Client: The site I have in mind has a helical phenylalanine with leucines around it. The target is the ATP-binding protein of an ABC-2 type transport system from Anaerobranca, and the binder is an antibody Fv.

Target: MNKILDISNLKFSYNKDKEIFSNFSLSIKEREKIFLNGPNGSGKTTLFKIMTNIIENDSLTYNLYFKGKNCNFNQIKKSFIYIPDKTYLLEPISGYKNIEFFKLLWKEDDNYYKIVYNLCEAFNLENSLKELVENFSLGMKQKLFLATLLARKGDVILLDEPYNNLDASSREFLTNYLIKERKEAFILASHTLPENISFDKIINL

Starting Fv: VH: QVQLVQSGAEVKKPGESVKVSCKASGYNFTRSETHWVRQAPGQGLEWMGWIVPLYNFTQYNEKFKGRVTITADKSTSTAYMELSSLRSEDTAVYYCARLDDLGGYWGQGTTVTVSS VL: DIQMTQSPSSLSASVGDRVTITCKASQNVKEFLAWYQQKPGKAPKLLISSFGRLQSGVPSRFSGSGSGTDFTLTISSLQPEDFATYFCQQQFSYPYTFGQGTKVEIK

Backbone model:
């Protein structure tokens, strides 16, 4: 398994009172299944935001290699499939229009629709896609957003509390999908370990 | 209730620019599409483009690309359309609209007259 | 660009008549077709949204049908307030083009 990403000496603080990371390191190999463990406030979401270049300020320093090249997170941010802990959907338009929007936003090809619609069918959303997202339940919003994000091309999947608002069957589907259908490495941050995942690595924050 | 209120009529000369505002209320402007549509006198409707403020993301009709700029100010729930290098053919009523699958809300229109 | 062609371009009808307006797309737009009514000096008003959905506050005498390339707006019993110009618009592919309009006049 080839190493695809290597972060070393990551240092970051939001303010002078507390460093979130003083000397953090992380390596990711192809197809690696990683659990990111730690209590709330330990820096799980902060790490994902740094990796996806949502956080960029003077207190952030690090060394980064991606596919053997020295770079920064801004240069590789599109290589991450980031599932944040909240949904960011367009609400007064339909599920169909959200899917079209995200395809355009991420500059994906038409295969994006095939993947999204297959995920929506697996989540039992197909008949709801013509309805306004503002009328979706929290669970339906989570499922749609997961489908739109997981259909993106990328090298590493970052999942921040992806099971929130999902029923048991949808949690089981998502877990099996990540293990059996996906080839990308992933980092999962979740309050509880899903049944039936064997992680290759656990990162304790 | 949903409302879109546009800025007032404009008279311009060829080569000038115009910027039309559209203030939205009664809905989540940031998570919505705001579209711009124009109508020349006695003519049909022409789609110009749209913006999604949440992502600061725009799409333009290629006919206008290079001359049209659509922006939004999330703090004031206001969309803007600026059309540059005006020609007499740009004389029209300009509308902002929330075009969606279950509703449509239009501003009152802004008449822009381009005359030499 | 997807061309939207309406037929007829104009018509004269009496109150109580059944009026049918057609809209033909140059390419398959699936069910992403809207119908608007516009009165002189006013902004367009959405009547029928994608999937043939009648909008809130629009009288039930208005209906939309069709999919793919051929669409129809029907007014089952024309009323005095229905004298206006009607436009279709496809919302499937950018740019979201409109038909040229159909003017409905009282006989």
């Amino acid at each position: 398994m080839n190493k695809i990403l290597d972060i070393s000496n990551l240092k970051f603080s939001y303010n002078k009172d507390k460093e979130i990371f003083s000397n953090f390191s992380l390596s990711i190999k192809e197809r690696e299944k990683i659990f990111l463990n730690g209590p709330n406030g330990s820096g799980k979401t902060t790490l994902f935001k740094i990796m996806t270049n949502i956080i960029e300020n003077d207190s952030l320093t690090y060394n980064l290699y991606f596919k053997g090249k020295n770079c920064n997170f801004n240069q590789i941010k599109k290589s991450f499939i980031y599932i944040p802990d909240k949904t960011y959907l367009l609400e007064p338009i339909s599920g169909y229009k959200n899917i079209e929007f995200f395809k355009l936003l991420w500059k994906e090809d038409d295969n994006y629709y095939k993947i999204v619609y297959n995920l929506c069918e697996a989540f039992n959303l197909e008949n709801s896609l013509k309805e306004l997202v503002e009328n979706f339940s929290l669970g339906m919003k989570q499922k749609l957003f997961l489908a739109t994000l997981l259909a993106r091309k990328g090298d590493v999947i970052l999942l921040d509390e992806p099971y929130n608002n999902l029923d048991a069957s949808s949690r089981e589907f998502l877990t099996n999908y990540l293990i059996k259908e996906r080839k990308e490495a992933f980092i999962l941050a979740s309050h509880t370990l899903p049944e039936n995942i064997s992680f290759d690595k656990i990162i304790n924050l | 209730q949903v409302q879109l209120v546009q800025s007032g009529a404009e008279v311009k000369k060829p080569g000038e620019s115009v910027k039309v505002s559209c203030k939205a209320s009664g809905y989540n402007f940031t998570r919505s599409e705001t579209h711009w549509v124009r109508q020349a006198p006695g003519q049909g409707l022409e789609w110009m483009g749209w913006i999604v403020p949440l992502y600061n993301f725009t799409q333009y009709n290629e006919k206008f690309k290079g001359r049209v700029t659509i922006t939004a100010d999330k703090s004031t729930s206001t969309a803007y359309m600026e059309l540059s290098s005006l020609r007499s053919e740009d004389t029209a009523v300009y509308y902002c609209a929330r075009l969606d699958d279950l509703g449509g809300y239009w501003g009152q229109g802004t008449t822009v007259t381009v005359s030499s | 660009d997807i061309q939207m062609t309406q037929s007829p371009s104009s018509l004269s009808a009496s109150v109580g008549d059944r009026v049918t307006i057609t809209c033909k797309a140059s390419q398959n737009v699936k069910e992403f077709l809207a119908w608007y009514q516009q009165k002189p000096g006013k902004a367009p008003k959405l009547l029928i949204s994608s999937f043939g959905r009648l909008q809130s506050g629009v009288p039930s005498r208005f209906s939309g049908s069709g999919s793919g390339t051929d669409f129809t707006l029907t007014i089952s019993s024309l009323q005095p307030e229905d004298f206006a110009t009607y436009f279709c618009q496809q919302q499937f592919s950018y740019p979201y083009t409109f038909g040229q309009g159909t003017k409905v006049e009282i006989k």

Consultant: That phenylalanine is target F101. Numbering runs sequentially along each chain, with HC for heavy and LC for light. Every structure and binding effect here is predicted by computation, and none is measured.

Client: What does HC F57V do?

Consultant: HC F57, in CDR-H2, rests against target F101, L104 and L105. With valine the modelled interaction gets much weaker, and no reliable binding pose emerges. Valine is probably too short to cover that hydrophobic patch.

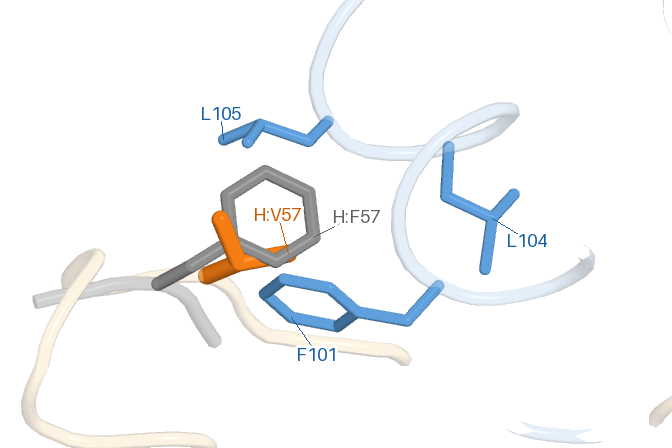
HC F57V beside target F101, L104 and L105, with the old side chain gray, the new one orange and target residues blue. Throughout, dashed lines are the polar contacts of just the one model drawn; the discussion ignores those that don't recur across predictions.

Client: How about HC Y55S with HC D101S?

Consultant: HC Y55 hydrogen-bonds to the backbone of target Y88 and touches target F101, F102 and L105. HC D101, in CDR-H3, grazes target S94 and K97. This mutant is a far poorer predicted binder, with no dependable pose. Losing the tyrosine ring is a plausible cause, though either substitution could contribute.

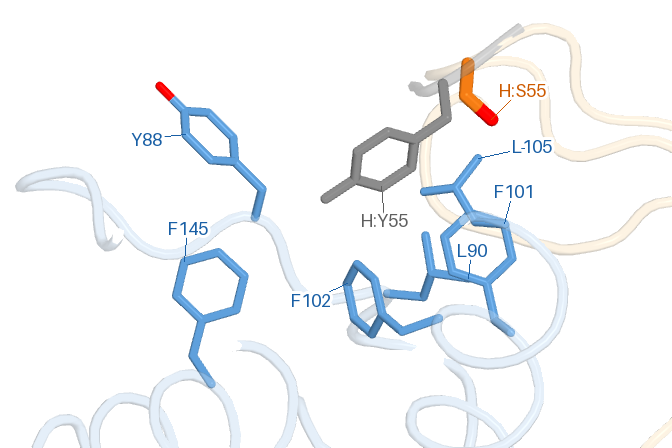
HC Y55S among target Y88, F101, F102 and L105.

Client: And HC Y55E alone?

Consultant: It replaces the same ring and hydrogen bond, and is computed to be strongly unfavorable. The Fv has no convincing placement. Glutamate would bring charge into hydrophobic surroundings and, like serine, lacks the ring that seems to suit them.

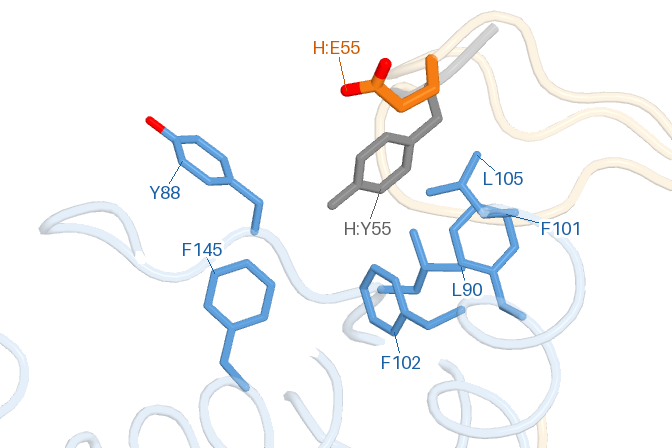
HC Y55E laid onto the parent's pose, near target Y88, F101, F102 and L105.

Client: What about HC F57W?

Consultant: The phenyl ring against target F101, L104 and L105 becomes an indole. The modelled interaction weakens sharply, leaving the pose uncertain. Being aromatic is apparently not enough, and tryptophan may be too bulky.

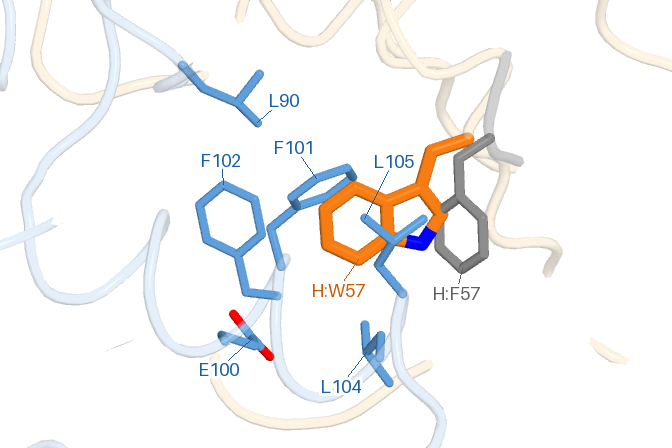
HC F57W laid onto the parent's pose, near target F101, L104 and L105.

Client: And HC F57L?

Consultant: Leucine, facing that same patch, makes a much poorer predicted binder without a trustworthy pose. Together with valine and tryptophan, it suggests that the site needs phenylalanine's particular size and flat shape.

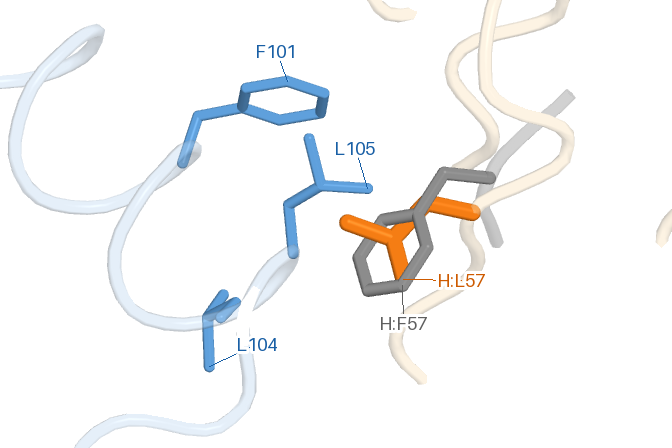
HC F57L beside target F101, L104 and L105.

Client: What happens with HC S32N plus HC L102F?

Consultant: HC S32, in CDR-H1, touches target P92, while HC L102, in CDR-H3, meets target L132. The pair is computed to be highly unfavorable, and no clear pose results. Both side chains grow, so crowding is possible, but I cannot say at which position.

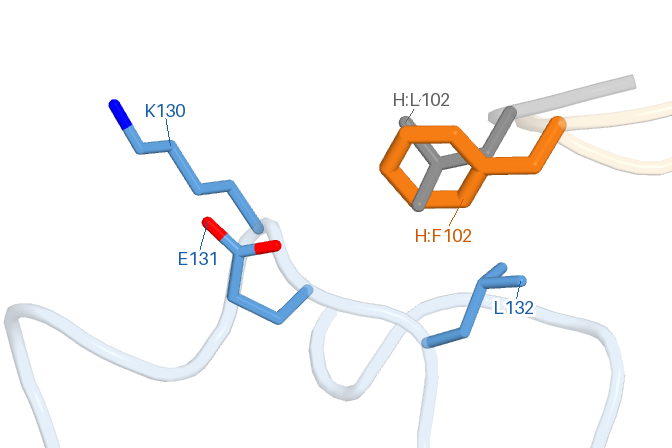
HC L102F near target K130, E131 and L132.

Client: How does HC D100E with LC Y94F fare?

Consultant: HC D100, in CDR-H3, lies against target P92 and I93, and LC Y94, in CDR-L3, against target L104. The modelled interaction gets stronger, so this mutant becomes the parent sequence. HC E100 leaves target P92, keeps I93 and forms a salt bridge with K97. LC F94 still touches target L104, though HC Q59 no longer does. Glutamate's longer reach may help, as may a less polar ring beside leucine, but their effects cannot be separated.

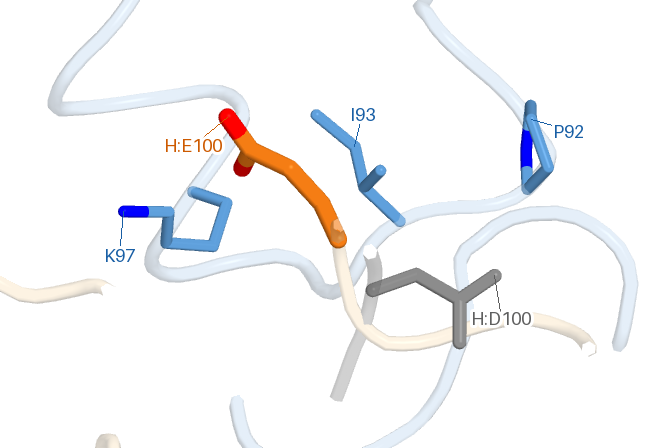
HC D100E with target P92, I93 and K97.

Client: What about LC F92Y?

Consultant: LC F92, in CDR-L3, only brushes target K97 and E100. The mutant is a better predicted binder and takes over as the parent sequence. Tyrosine just skims target E100, so the contacts do not explain the gain.

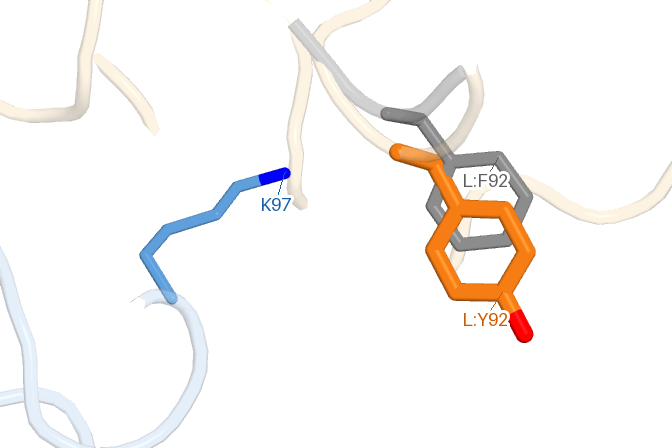
LC F92Y near target K97.

Client: Suppose HC S32R comes with HC R98S?

Consultant: HC S32 sits against target P92, which HC R98 in CDR-H3 touches lightly. This combination is computed to be very unfavorable and yields no reliable pose. Arginine may not fit where serine does, or removing HC R98 may unsettle its loop. Both mutants that enlarge HC S32 carry another substitution, so crowding remains a guess.

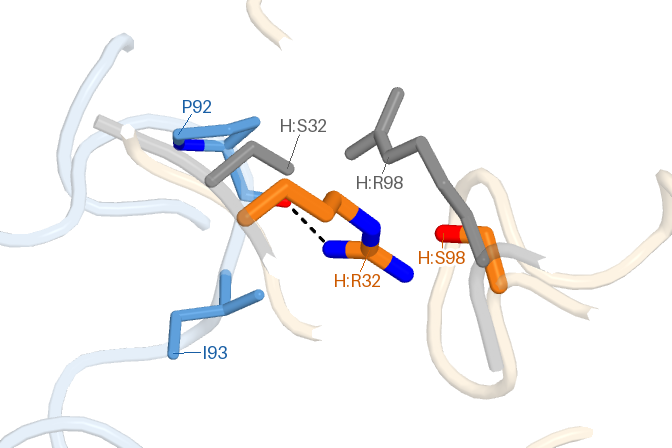
HC S32R and HC R98S near target P92 and I93.

Client: And HC F57V together with LC F51L?

Consultant: HC F57 covers target F101, L104 and L105, and LC F51, in CDR-L2, contacts target Y96 and K130. The modelled interaction becomes far weaker, with the pose unresolved. HC F57V has that effect alone, so we learn little about LC F51L.

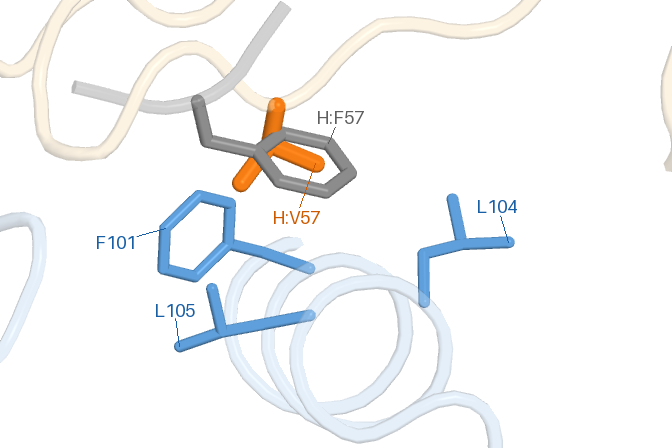
HC F57V against target F101, L104 and L105.

Client: What of HC E100D with LC F32W?

Consultant: In the parent sequence, HC E100 touches target I93, and LC F32, in CDR-L1, lies against target K97. The result is a much poorer predicted binder with no credible pose. The shorter acid may lose its reach to that lysine, or tryptophan may crowd it. The starting Fv docks with aspartate, which casts some suspicion on tryptophan without isolating it.

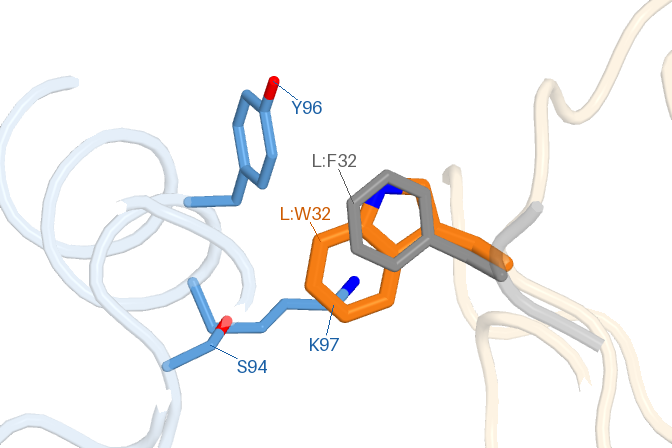
LC F32W laid onto the parent's pose, near target S94, Y96 and K97.

Client: How does HC F57A compare?

Consultant: The side chain spanning target F101, L104 and L105 shrinks to a methyl group, which is computed to be strongly unfavorable. Alanine keeps only target F101. HC R31 loses its backbone hydrogen bond with target E91, and HC D101 gives up its hydrogen bonds to target S94 while gaining contact with L132. The ring seemingly helps hold the wider interface in position.

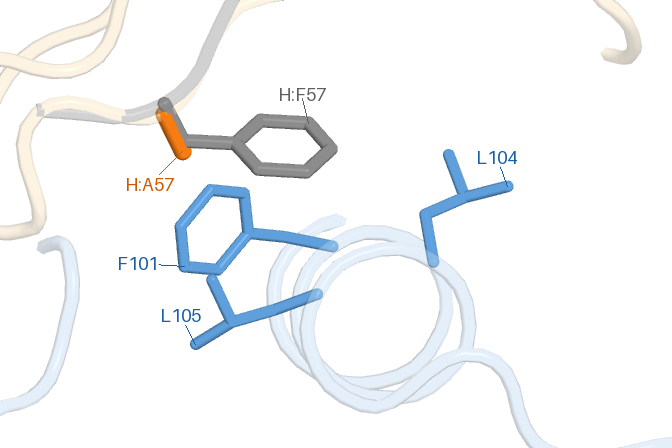
HC F57A facing target F101, L104 and L105.

Client: What does LC Y96R do?

Consultant: LC Y96, in CDR-L3, hydrogen-bonds to target K97. With arginine the modelled interaction strengthens, and the substitution joins the parent sequence. LC R96 forms a salt bridge with target E100, while target K97 gains a salt bridge from HC D101 and a hydrogen bond from LC Q91. There are costs: LC R96 is near the positive target K97, HC E100 is near the negative target E100, and HC R31 loses its hydrogen bond to the backbone of target L89. The new charge pairs probably outweigh them.

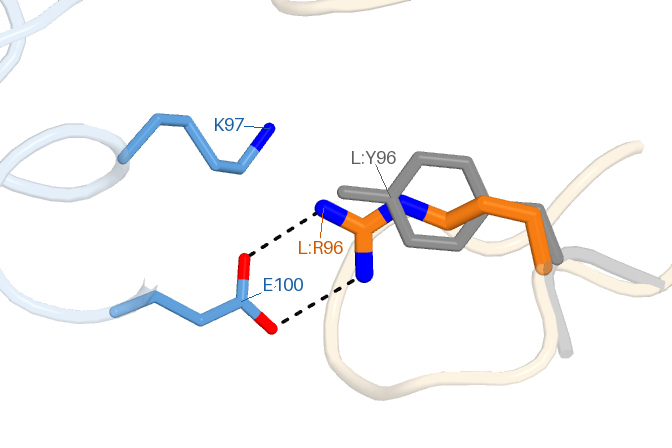
LC Y96R with target K97 and E100.

Client: And HC D101F?

Consultant: HC D101 now nestles against target S94, hydrogen-bonds to its side chain and backbone, and pairs with target K97. The mutant is a poorer predicted binder. Phenylalanine finds no consistent contact, and its inability to replace those polar bonds likely explains the loss.

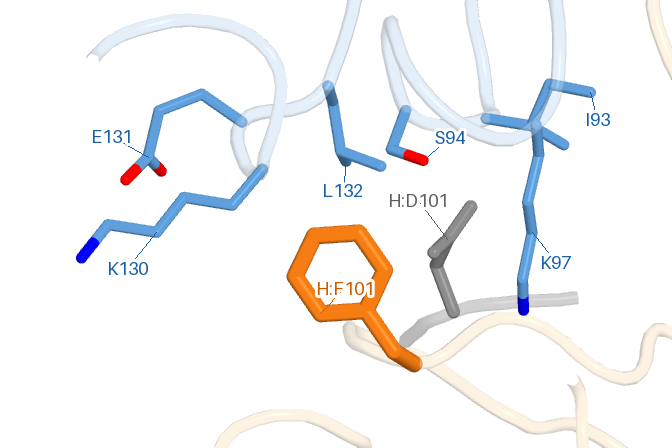
HC D101F near target I93, S94 and K97.

Client: What about HC R31L with HC V52L?

Consultant: HC R31, in CDR-H1, hydrogen-bonds to the backbone of target T87 and holds target E91 by a salt bridge and a backbone hydrogen bond. HC V52, in CDR-H2, touches target L90 and F101. The modelled interaction gets much weaker. HC L31 merely contacts target P92, while HC L52 keeps valine's partners. HC Q59 regains target L104, but HC L54 and Y55 lose target Y88, and HC Y55 also loses target F102. Both the missing polar bonds and a displaced CDR-H2 could be responsible.

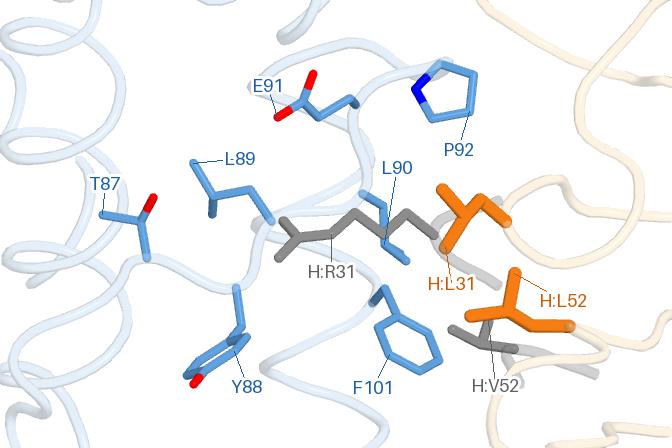
HC R31L and HC V52L with target T87, L90, E91, P92 and F101.

Client: Which design comes out best?

Consultant: The one carrying HC D100E and LC F92Y, Y94F and Y96R. It is a far better predicted binder than the starting Fv, and its interface is modelled with confidence.

Its sequence: VH: QVQLVQSGAEVKKPGESVKVSCKASGYNFTRSETHWVRQAPGQGLEWMGWIVPLYNFTQYNEKFKGRVTITADKSTSTAYMELSSLRSEDTAVYYCARLEDLGGYWGQGTTVTVSS VL: DIQMTQSPSSLSASVGDRVTITCKASQNVKEFLAWYQQKPGKAPKLLISSFGRLQSGVPSRFSGSGSGTDFTLTISSLQPEDFATYFCQQQYSFPRTFGQGTKVEIK

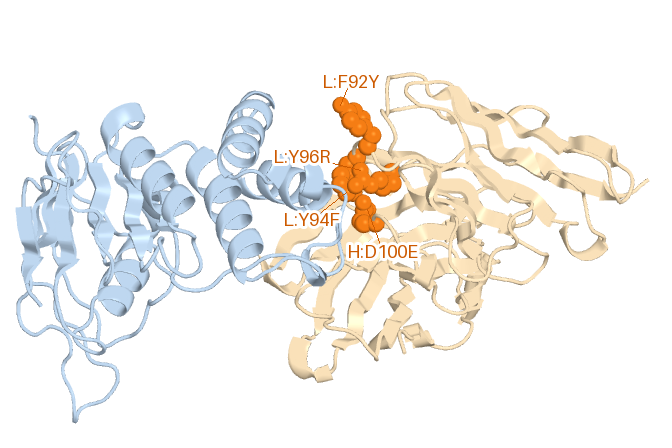
The whole final complex, with the target pale blue, the binder pale orange and side chains that differ from the start as orange spheres.

Client: So what does this target want from a binder?

Consultant: The predictions favor an aromatic CDR-H2 over the hydrophobic patch around target F101. That means phenylalanine at HC 57, reaching target L104 and L105, and tyrosine at HC 55, bonding to the backbone of target Y88, with HC W50 and V52 alongside.

They also favor complementary charges nearby: HC E100 and D101 for target K97, LC R96 for target E100, and HC R31 for target E91. The best design also has LC F32 and F51 against target Y96, LC F94 against target L104, and tyrosine at LC 92, whose benefit is unexplained.

They argue against smaller or larger hydrophobic residues at HC 57, an acid at HC 55, and phenylalanine at HC 101. Extra bulk at HC 32, 52 or 102, or at LC 32, calls for caution, although that evidence comes only from paired substitutions.